Scientist: A phenylalanine sits among acidic and aliphatic side chains at this site on our target, a PIN domain-containing protein from Thermoprotei.

The target sequence is MIAVADTSFLIDWVRYSKRDLIFKLFDLIYLPDSVFNEVRNERTLLWIAQGLENNNLAIYPELPQIREEALRLVYETRRLPIRAVDYPEAYCVVIGKVEGYTVLTENGGAVALVNYYKDYKDVKVMRALEVLIQLHNKGLITDIKYEIEEYSKQTGHKFSSKDLSGYGLI

The starting minibinder, of 74 residues, is SEEERYRRFARKNSAAYETMRDRLERVIASDASPQERRKARQFLRLLDREFENGDERPFLIILAFAQKVVERNQ

Modelled complex:
């Protein structure tokens, strides 16, 4: 599988002690230029530098056609009764549509976007929760409830009771 | 001052920066694979950014990984 990640996913995930297990799930994770330019902290920079060096990560370029569609989505979603999306997240979603990559995001606007638009309904979106579940299904983590708790502790991320219940985890 | 702190950083690190910058540019201009040339471009962007920021620890981290990239393509 190949993915594209936005900043909302990345900044949490790099704080997880088992963060490198994601490269057992995805052969390559793209970071758009805009996501790369948002990175400010040393921990994230170190993980990105290591990932680039060992070919686990790559930068996805700014392409005019993708940029144009992402800007359209930003404009249109602000006029809808759904959570707004910003350009960096919209750009990842459009990459997901065009390339068939999994979109790694925690952004509620990105999730709302793919659920609202018919043309985007086939875009696969995964949050940290779905990534942890997939790692468990592949036998890479043993105790999913333990790892969900550890992820929350290490990242400060709070999983919604609705989402956990939907997966039978509570 | 902030300006004096940057000048001290730059004085200490500019030789290593310029040397590594030149080495990365040679990989980019070489007959290395498209993947390795792309990686060198990405590290060149990181090296330039961290030198401009003037924070020594992030700069030295990027320098160390850039060193690995250029050594692979000697």
């Amino acid at each position: 599988m190949i993915a594209v990640a936005d900043t909302s996913f990345l900044i949490d995930w790099v704080r997880y002690s088992k963060r490198d297990l994601i490269f057992k799930l995805f052969d390559l994770i793209y970071l758009p230029d805009s996501v790369f330019n948002e990175v400010r902290n040393e921990r994230t920079l170190l993980w990105i530098a290591q990932g680039l060096e060992n070919n686990n990560l790559a930068i996805y370029p700014e392409l005019p056609q993708i940029r144009e569609e992402a800007l359209r989505l930003v404009y249109e979603t602000r006029r809808l009764p759904i959570r707004a999306v910003d350009y960096p997240e919209a750009y990842c979603v459009v990459i997901g549509k065009v390339e068939g990559y999994t979109v790694l995001t925690e952004n509620g606007g990105a999730v709302a976007l793919v659920n609202y638009y018919k043309d985007y309904k086939d875009v696969k979106v995964m949050r940290a929760l779905e990534v942890l579940i997939q790692l468990h299904n592949k036998g890479l983590i043993t105790d999913i409830k333990y790892e969900i708790e550890e992820y929350s502790k290490q990242t400060g991320h709070k999983f919604s009771s609705k989402d956990l219940s939907g997966y039978g985890l509570i | 001052s902030e300006e004096e702190r940057y000048r001290r950083f730059a004085r200490k690190n500019s030789a290593a920066y310029e040397t590594m910058r030149d080495r990365l540019e040679r990989v980019i201009a070489s007959d290395a694979s498209p993947q390795e040339r792309r990686k060198a471009r990405q590290f060149l962007r990181l090296l330039d950014r961290e030198f401009e920021n003037g924070d020594e620890r992030p700069f030295l981290i990027i320098l160390a990984f850039a060193q690995k990239v250029v050594e692979r393509n000697q």

Colleague: The binder meets that surface with its second and third helices. All the structures and binding outcomes here are computed, not measured.

Scientist: The first trial is Asp22Glu, in binder helix 1, where the aspartate has no lasting target contact. Can it be regarded as beneficial for engagement?

Colleague: No, it is predicted to be inconsequential. Glutamate keeps the charge and also stays clear of the target. The starting design remains the running best.

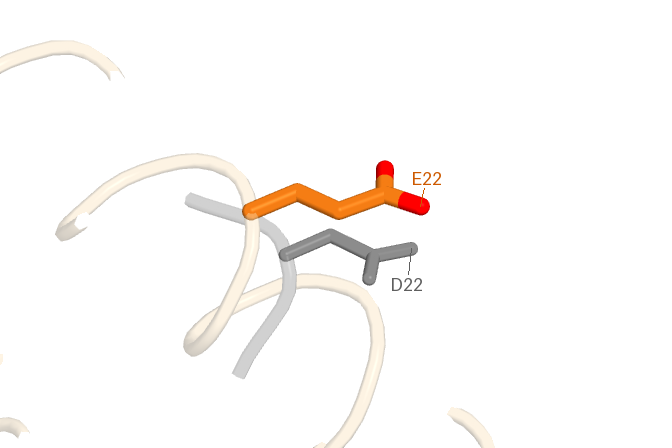
Binder Asp22Glu, with the old side chain gray and the new one orange; target residues, blue in close-ups, are too distant to appear. Dashes in these pictures mark polar contacts in a single prediction; a bond that most other predictions lack is treated as absent in the text.

Scientist: Binder Phe43, in helix 2, rests against target Ala49, Leu52 and Glu53. Should I expect Phe43His to leave binding intact, or change it?

Colleague: Expect a change, much for the worse. Histidine keeps target Leu52 and Glu53 but loses Ala49, which binder Leu46 picks up. A smaller, polar ring probably suits this greasy patch poorly.

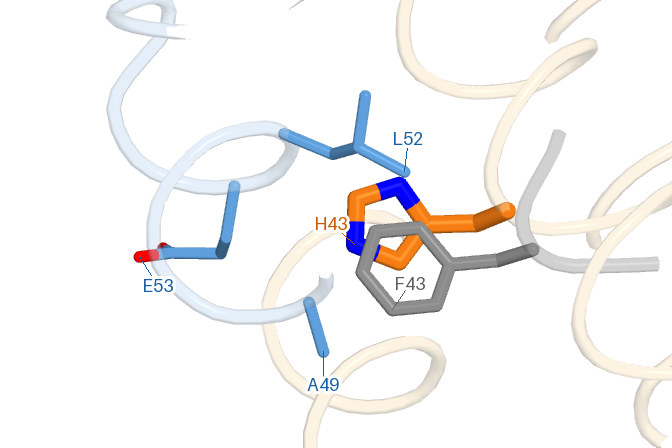
Binder Phe43His with target Ala49, Leu52 and Glu53.

Scientist: Binder Gln35, in helix 2, lies against target Asn55. Tighter or looser binding after Gln35Leu?

Colleague: Tighter, by prediction, making this the running best. Leucine still meets target Asn55, and binder Gln42 gains a hydrogen bond to the backbone of target Ile59. Leucine may help seat the helix, though the contacts don't show how.

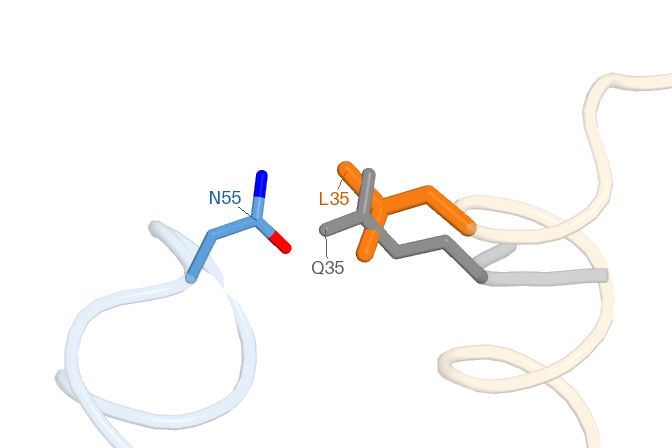
Binder Gln35Leu with target Asn55.

Scientist: Take Gln42Tyr, Arg49Leu and, in helix 3, Phe65His. The glutamine bonds to target Ile59, the arginine touches target Phe36, and the phenylalanine covers target Ala49, Gln50 and Glu53. Would swapping to this variant improve our hit?

Colleague: No, it is a large predicted setback. The tyrosine keeps the bond and adds target Leu52 and Ala58, the leucine retains Phe36, and the histidine hydrogen-bonds to Glu53. Losing the nonpolar ring may outweigh those gains, but this trial cannot separate the three.

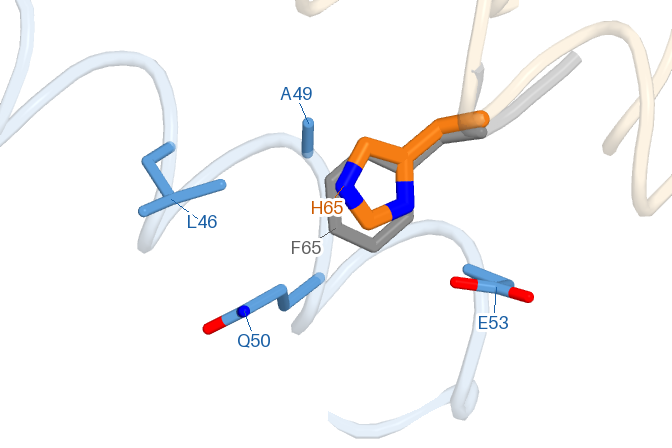
Binder Phe65His with target Leu46, Ala49, Gln50 and Glu53.

Scientist: Binder Phe43 touches target Ala49, Leu52 and Glu53, while binder Arg49 and Lys68 touch target Phe36 and Glu53 respectively. Where does the Phe43Tyr, Arg49Phe, Lys68Arg variant land relative to the running best?

Colleague: Far below it, as modelled. The tyrosine bonds to the backbone of target Ala49 and Glu53, the new phenylalanine meets target Phe36 and Asn37, and the new arginine only grazes the target. Accommodating a hydroxyl in a nonpolar patch may be costly, though that isn't isolated.

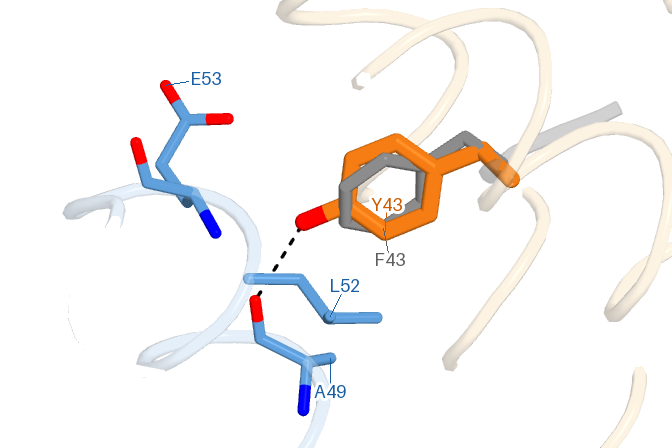
Binder Phe43Tyr with target Ala49, Leu52 and Glu53.

Scientist: Binder Pro58, in helix 3, just brushes target Leu45. In what direction, if any, would Pro58Gly move binding?

Colleague: Downward, in the prediction. Glycine brushes the same residue, so contacts don't explain it. Added flexibility may unsettle the helix in this sequence.

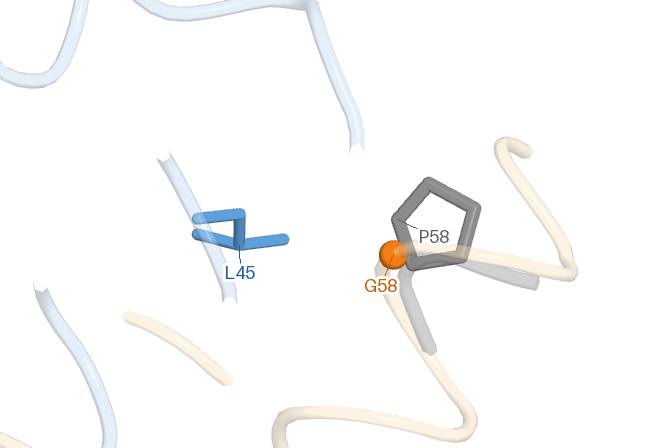
Binder Pro58Gly with target Leu45.

Scientist: Binder Arg45, in helix 2, forms a salt bridge with target Asp33. Can Arg45Phe be regarded as beneficial?

Colleague: Yes, it is predicted to be beneficial, and it is carried forward. The ring lies against target Asp33, Phe36 and Ile59. Covering those last two hydrophobic side chains is probably worth more than the charge pair.

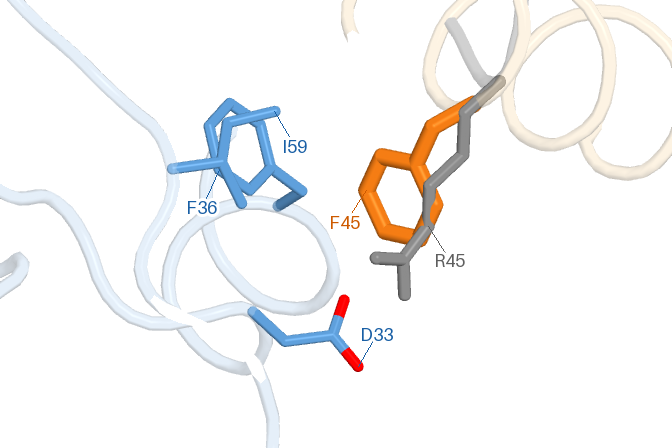
Binder Arg45Phe with target Asp33, Phe36 and Ile59.

Scientist: Binder Leu35 touches target Asn55, binder Lys39 bonds to the backbone of target Glu53, and binder Phe45 and Leu46 share target Phe36 and Ile59. Should I expect Leu35Ser, Lys39Tyr, Phe45His and Leu46Ala to leave binding intact?

Colleague: No, predicted binding becomes much worse. The variant cannot be placed reliably, so its contacts are unknown. Loss of hydrophobic surface along helix 2 is a plausible cause.

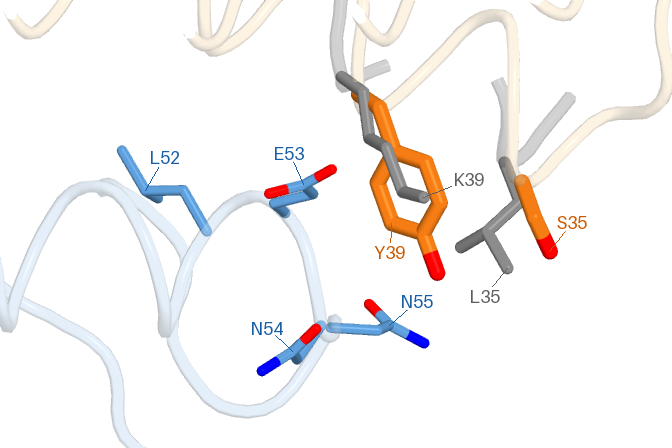
Binder Lys39Tyr and Leu35Ser with target Leu52, Glu53, Asn54 and Asn55.

Scientist: Consider Leu35Tyr, Lys39Gly, Gln42Arg and Phe43Ser. Between them, the old residues contact target Ala49, Leu52, Glu53, Asn55, Ala58 and Ile59. Tighter or looser?

Colleague: Far looser, as computed, with no trustworthy arrangement of the complex. Serine removes an aromatic contact and glycine may weaken the helix, but neither can be blamed alone.

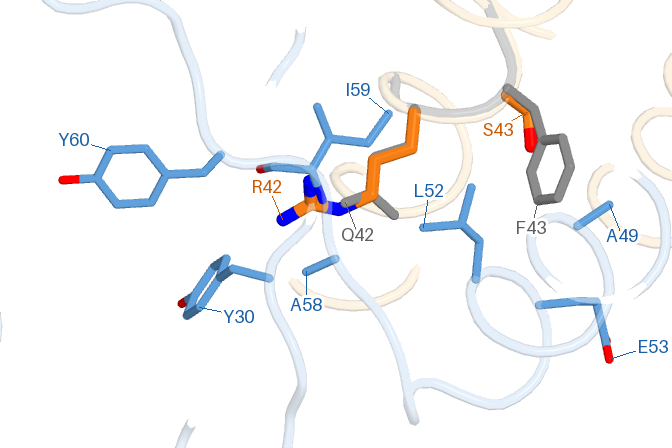
Binder Gln42Arg and Phe43Ser, laid onto the earlier design's pose, with target residues including Ala49, Leu52, Glu53 and Ile59.

Scientist: Binder Leu46 touches target Phe36 and Ile59, binder Arg49 now engages target Asp33, Phe36 and Asn37, and binder Phe65 covers target Leu46, Ala49, Gln50 and Glu53. Would adopting Leu46Phe, Arg49Asp and Phe65Tyr improve our hit?

Colleague: No, the prediction is a major setback. The new phenylalanine trades target Ile59 for Leu52, the aspartate loses contact, and the tyrosine loses target Leu46. Target Ile59 also loses its bond to binder Gln42 and its contact with binder Phe45. Extra bulk may displace helix 2, and target Asp33 may repel the aspartate.

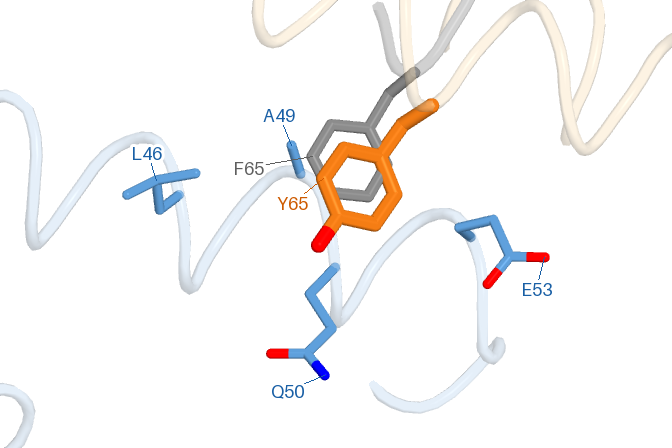
Binder Phe65Tyr with target Leu46, Ala49, Gln50 and Glu53.

Scientist: Binder Arg38 skims target Asn55 and Ala58, binder Phe43 sits on its patch around target Leu52, and binder Ile62 meets target Leu45. Where does the Arg38Asn, Phe43Tyr, Ile62Arg variant land?

Colleague: Far below the running best in predicted binding, with its placement uncertain. Adding a hydroxyl and a charge to hydrophobic contacts could be responsible.

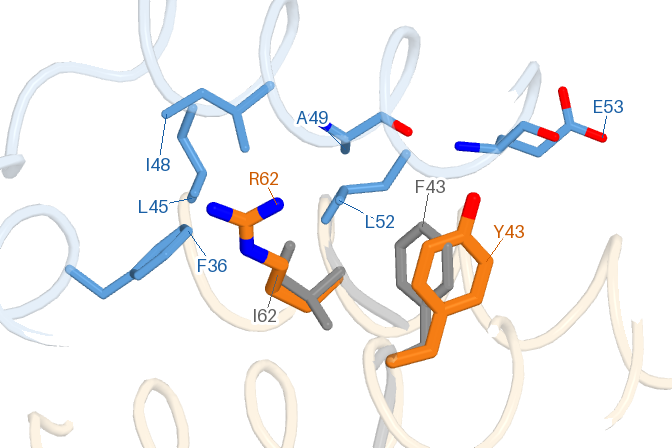
Binder Phe43Tyr and Ile62Arg, laid onto the earlier design's pose, with target residues including Phe36, Leu45, Ala49 and Leu52.

Scientist: Take Leu35His, Gln42Val, Arg49Ser and Phe65Gln, whose present target partners include Asn55, Ile59, Phe36 and Ala49 respectively. In what direction, if any, would binding move?

Colleague: Sharply downward, by prediction. No dependable structure emerges, so I can only infer that too much packing is lost across both helices.

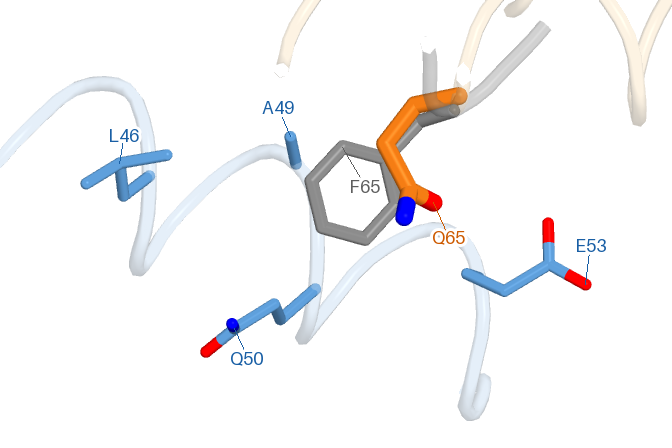
Binder Phe65Gln with target Leu46, Ala49, Gln50 and Glu53.

Scientist: Binder Glu25 has no regular partner, binder Phe45 covers target Asp33, Phe36 and Ile59, and binder Pro58 grazes target Glu42 and Leu45. Can Glu25Leu, Phe45Arg and Pro58Asn together be considered beneficial?

Colleague: No, they are predicted to be detrimental. The leucine stays off the target, the arginine regains the salt bridge but loses target Ile59, and the asparagine bonds to the backbone of target Arg40. Extra polar contacts apparently fail to replace the ring.

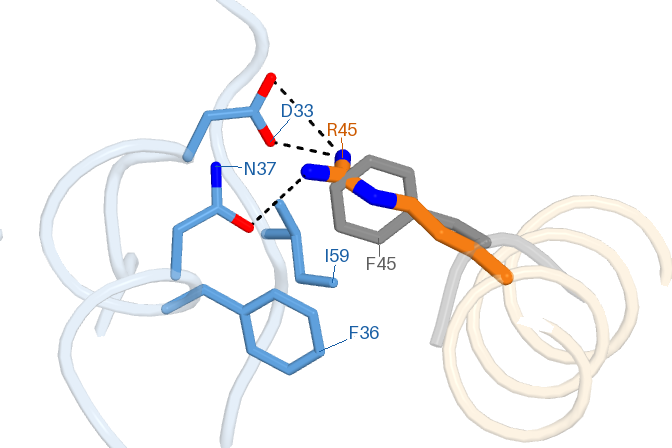
Binder Phe45Arg with target Asp33, Phe36, Asn37 and Ile59.

Scientist: Binder Leu35 meets target Asn55, binder Gln42 bonds to target Ile59, and binder Phe45 spans target Asp33, Phe36 and Ile59. Should I expect Leu35Ile, Gln42Leu and Phe45Val to preserve binding or change it?

Colleague: Expect a large change for the worse. The isoleucine hardly reaches target Asn55, the leucine loses the backbone bond, and the valine only skims target Phe36. Hydrophobicity without the shape and reach seems insufficient, and beta-branched residues also favor helices less.

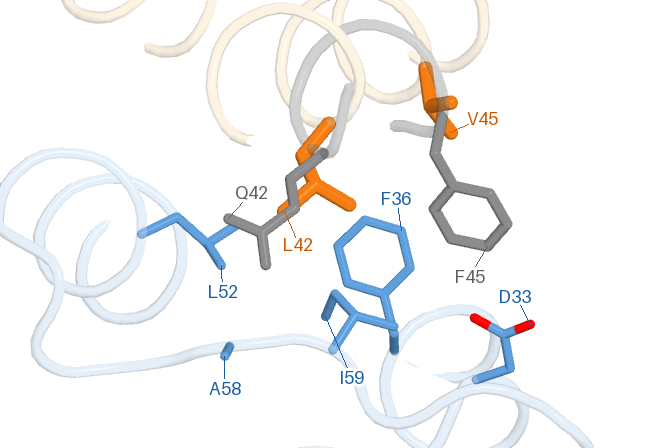
Binder Gln42Leu and Phe45Val with target Asp33, Phe36, Leu52, Ala58 and Ile59.

Scientist: Binder Phe65 lies across target Leu46, Ala49, Gln50 and Glu53. Tighter or looser after Phe65His alone?

Colleague: Looser, as modelled. Histidine loses target Glu53 and keeps the rest. The larger, less polar ring probably covers this helix face better.

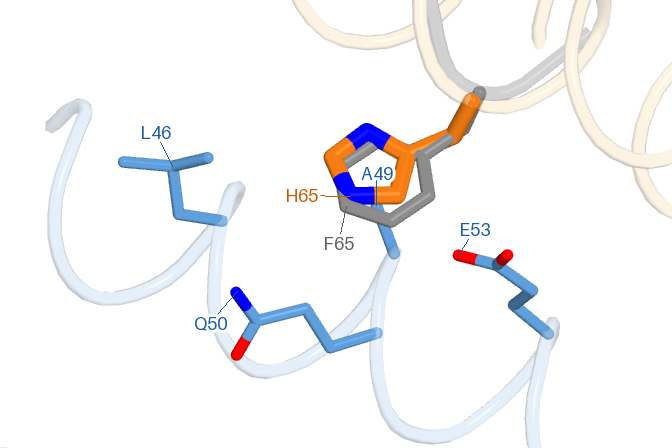
Binder Phe65His with target Leu46, Ala49, Gln50 and Glu53.

Scientist: Binder Arg49 pairs with target Asp33, bonds to Asn37 and touches Phe36. Binder Asn53 grazes target Arg40, and binder Lys68 now lacks a stable partner. Would swapping to Arg49Leu, Asn53Arg and Lys68Ala improve our hit?

Colleague: Yes, it is a predicted improvement and becomes the running best. The leucine keeps only target Phe36, while the new arginine bonds to the backbone of target Phe36 and Val39, despite the nearby positive charge of target Arg40. The alanine makes no contact, and binder Gln42 gains target Leu52. Leucine packing and arginine bonding may complement each other, but the credit belongs to the set.

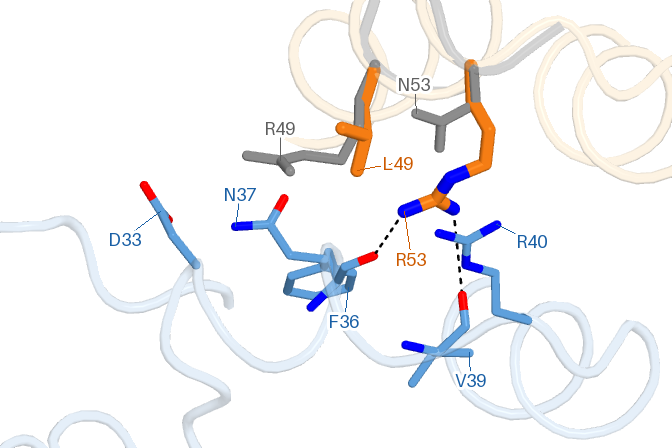
Binder Arg49Leu and Asn53Arg with target Asp33, Phe36, Asn37, Val39 and Arg40.

Scientist: Around the turn between helices 2 and 3, binder Glu50 and Pro58 brush target Leu45, binder Glu52 has no partner, and binder Arg57 forms a salt bridge with target Glu42. Which way, if any, would Glu50Met, Glu52Ala, Arg57Pro and Pro58Gly move binding?

Colleague: Upward, by prediction, and all four are kept. The new proline touches target Glu42 without a salt bridge, the methionine and glycine merely brush target Leu45, and the alanine stays clear. Contacts don't explain the gain. Since Pro58Gly alone is unfavorable, a neighboring proline may restore rigidity, or the other substitutions may outweigh its cost.

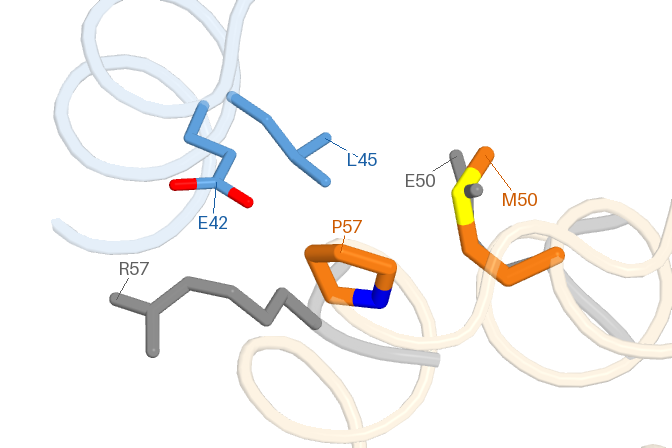
Binder Arg57Pro and Glu50Met with target Glu42 and Leu45.

Scientist: Binder Ile62, in helix 3, rests on target Leu45. In what direction, if any, would Ile62Leu move binding?

Colleague: Predicted binding stays about where it is, and the running best is unchanged. Leucine makes the same contact, probably because its size and greasiness are similar.

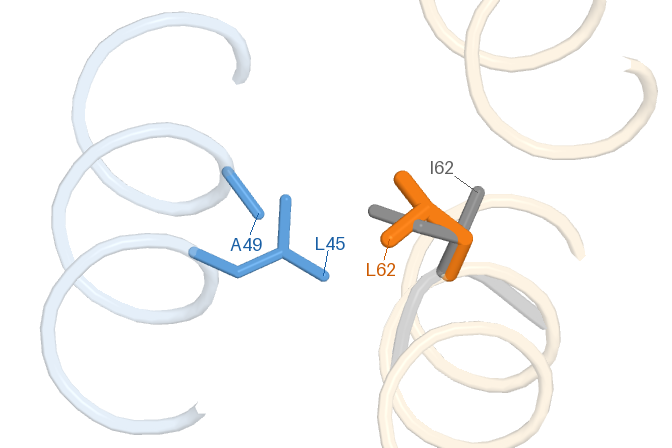
Binder Ile62Leu with target Leu45 and Ala49.

Scientist: Which design is best overall?

Colleague: The one carrying Gln35Leu, Arg45Phe, Arg49Leu, Glu50Met, Glu52Ala, Asn53Arg, Arg57Pro, Pro58Gly and Lys68Ala. It is predicted to bind far better than the start, with a confidently modelled interface.

Its sequence is SEEERYRRFARKNSAAYETMRDRLERVIASDASPLERRKARQFLFLLDLMFARGDEPGFLIILAFAQAVVERNQ

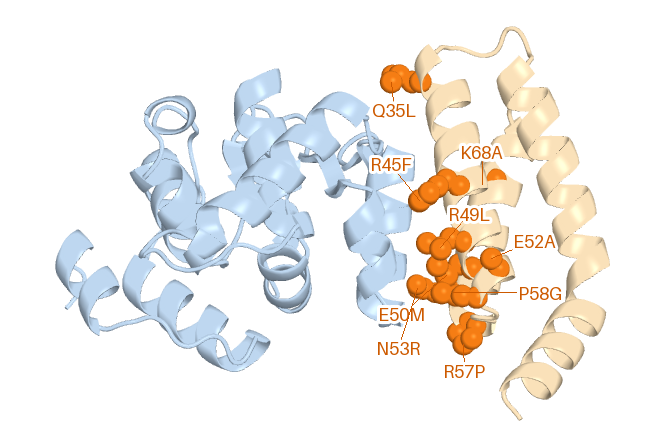
The whole final complex, with the target pale blue, the binder pale orange and side chains that differ from the start as orange spheres.

Scientist: What does this target want from a binder?

Colleague: The predictions favor phenylalanine at binder positions 43 and 65, against the target helix bearing Ala49 and Glu53, and at 45, over target Phe36 and Ile59. Aliphatic binder residues complete the face: Leu35, Leu46, Leu49, Ile61, and isoleucine or leucine at 62. Binder Lys39, Gln42 and Arg53 bond to the target backbone, and binder Arg72 pairs with target Glu53, though none of these four is tested alone.

The predictions disfavor histidine at binder positions 43 and 65, and glycine at 58 on its own. Less certainly, since the evidence comes from combined substitutions, they argue against tyrosine at 43 or 65, small side chains at 43, 45 or 46, and replacing Gln42. Overall, they favor well-fitted nonpolar cover, even at the price of a salt bridge.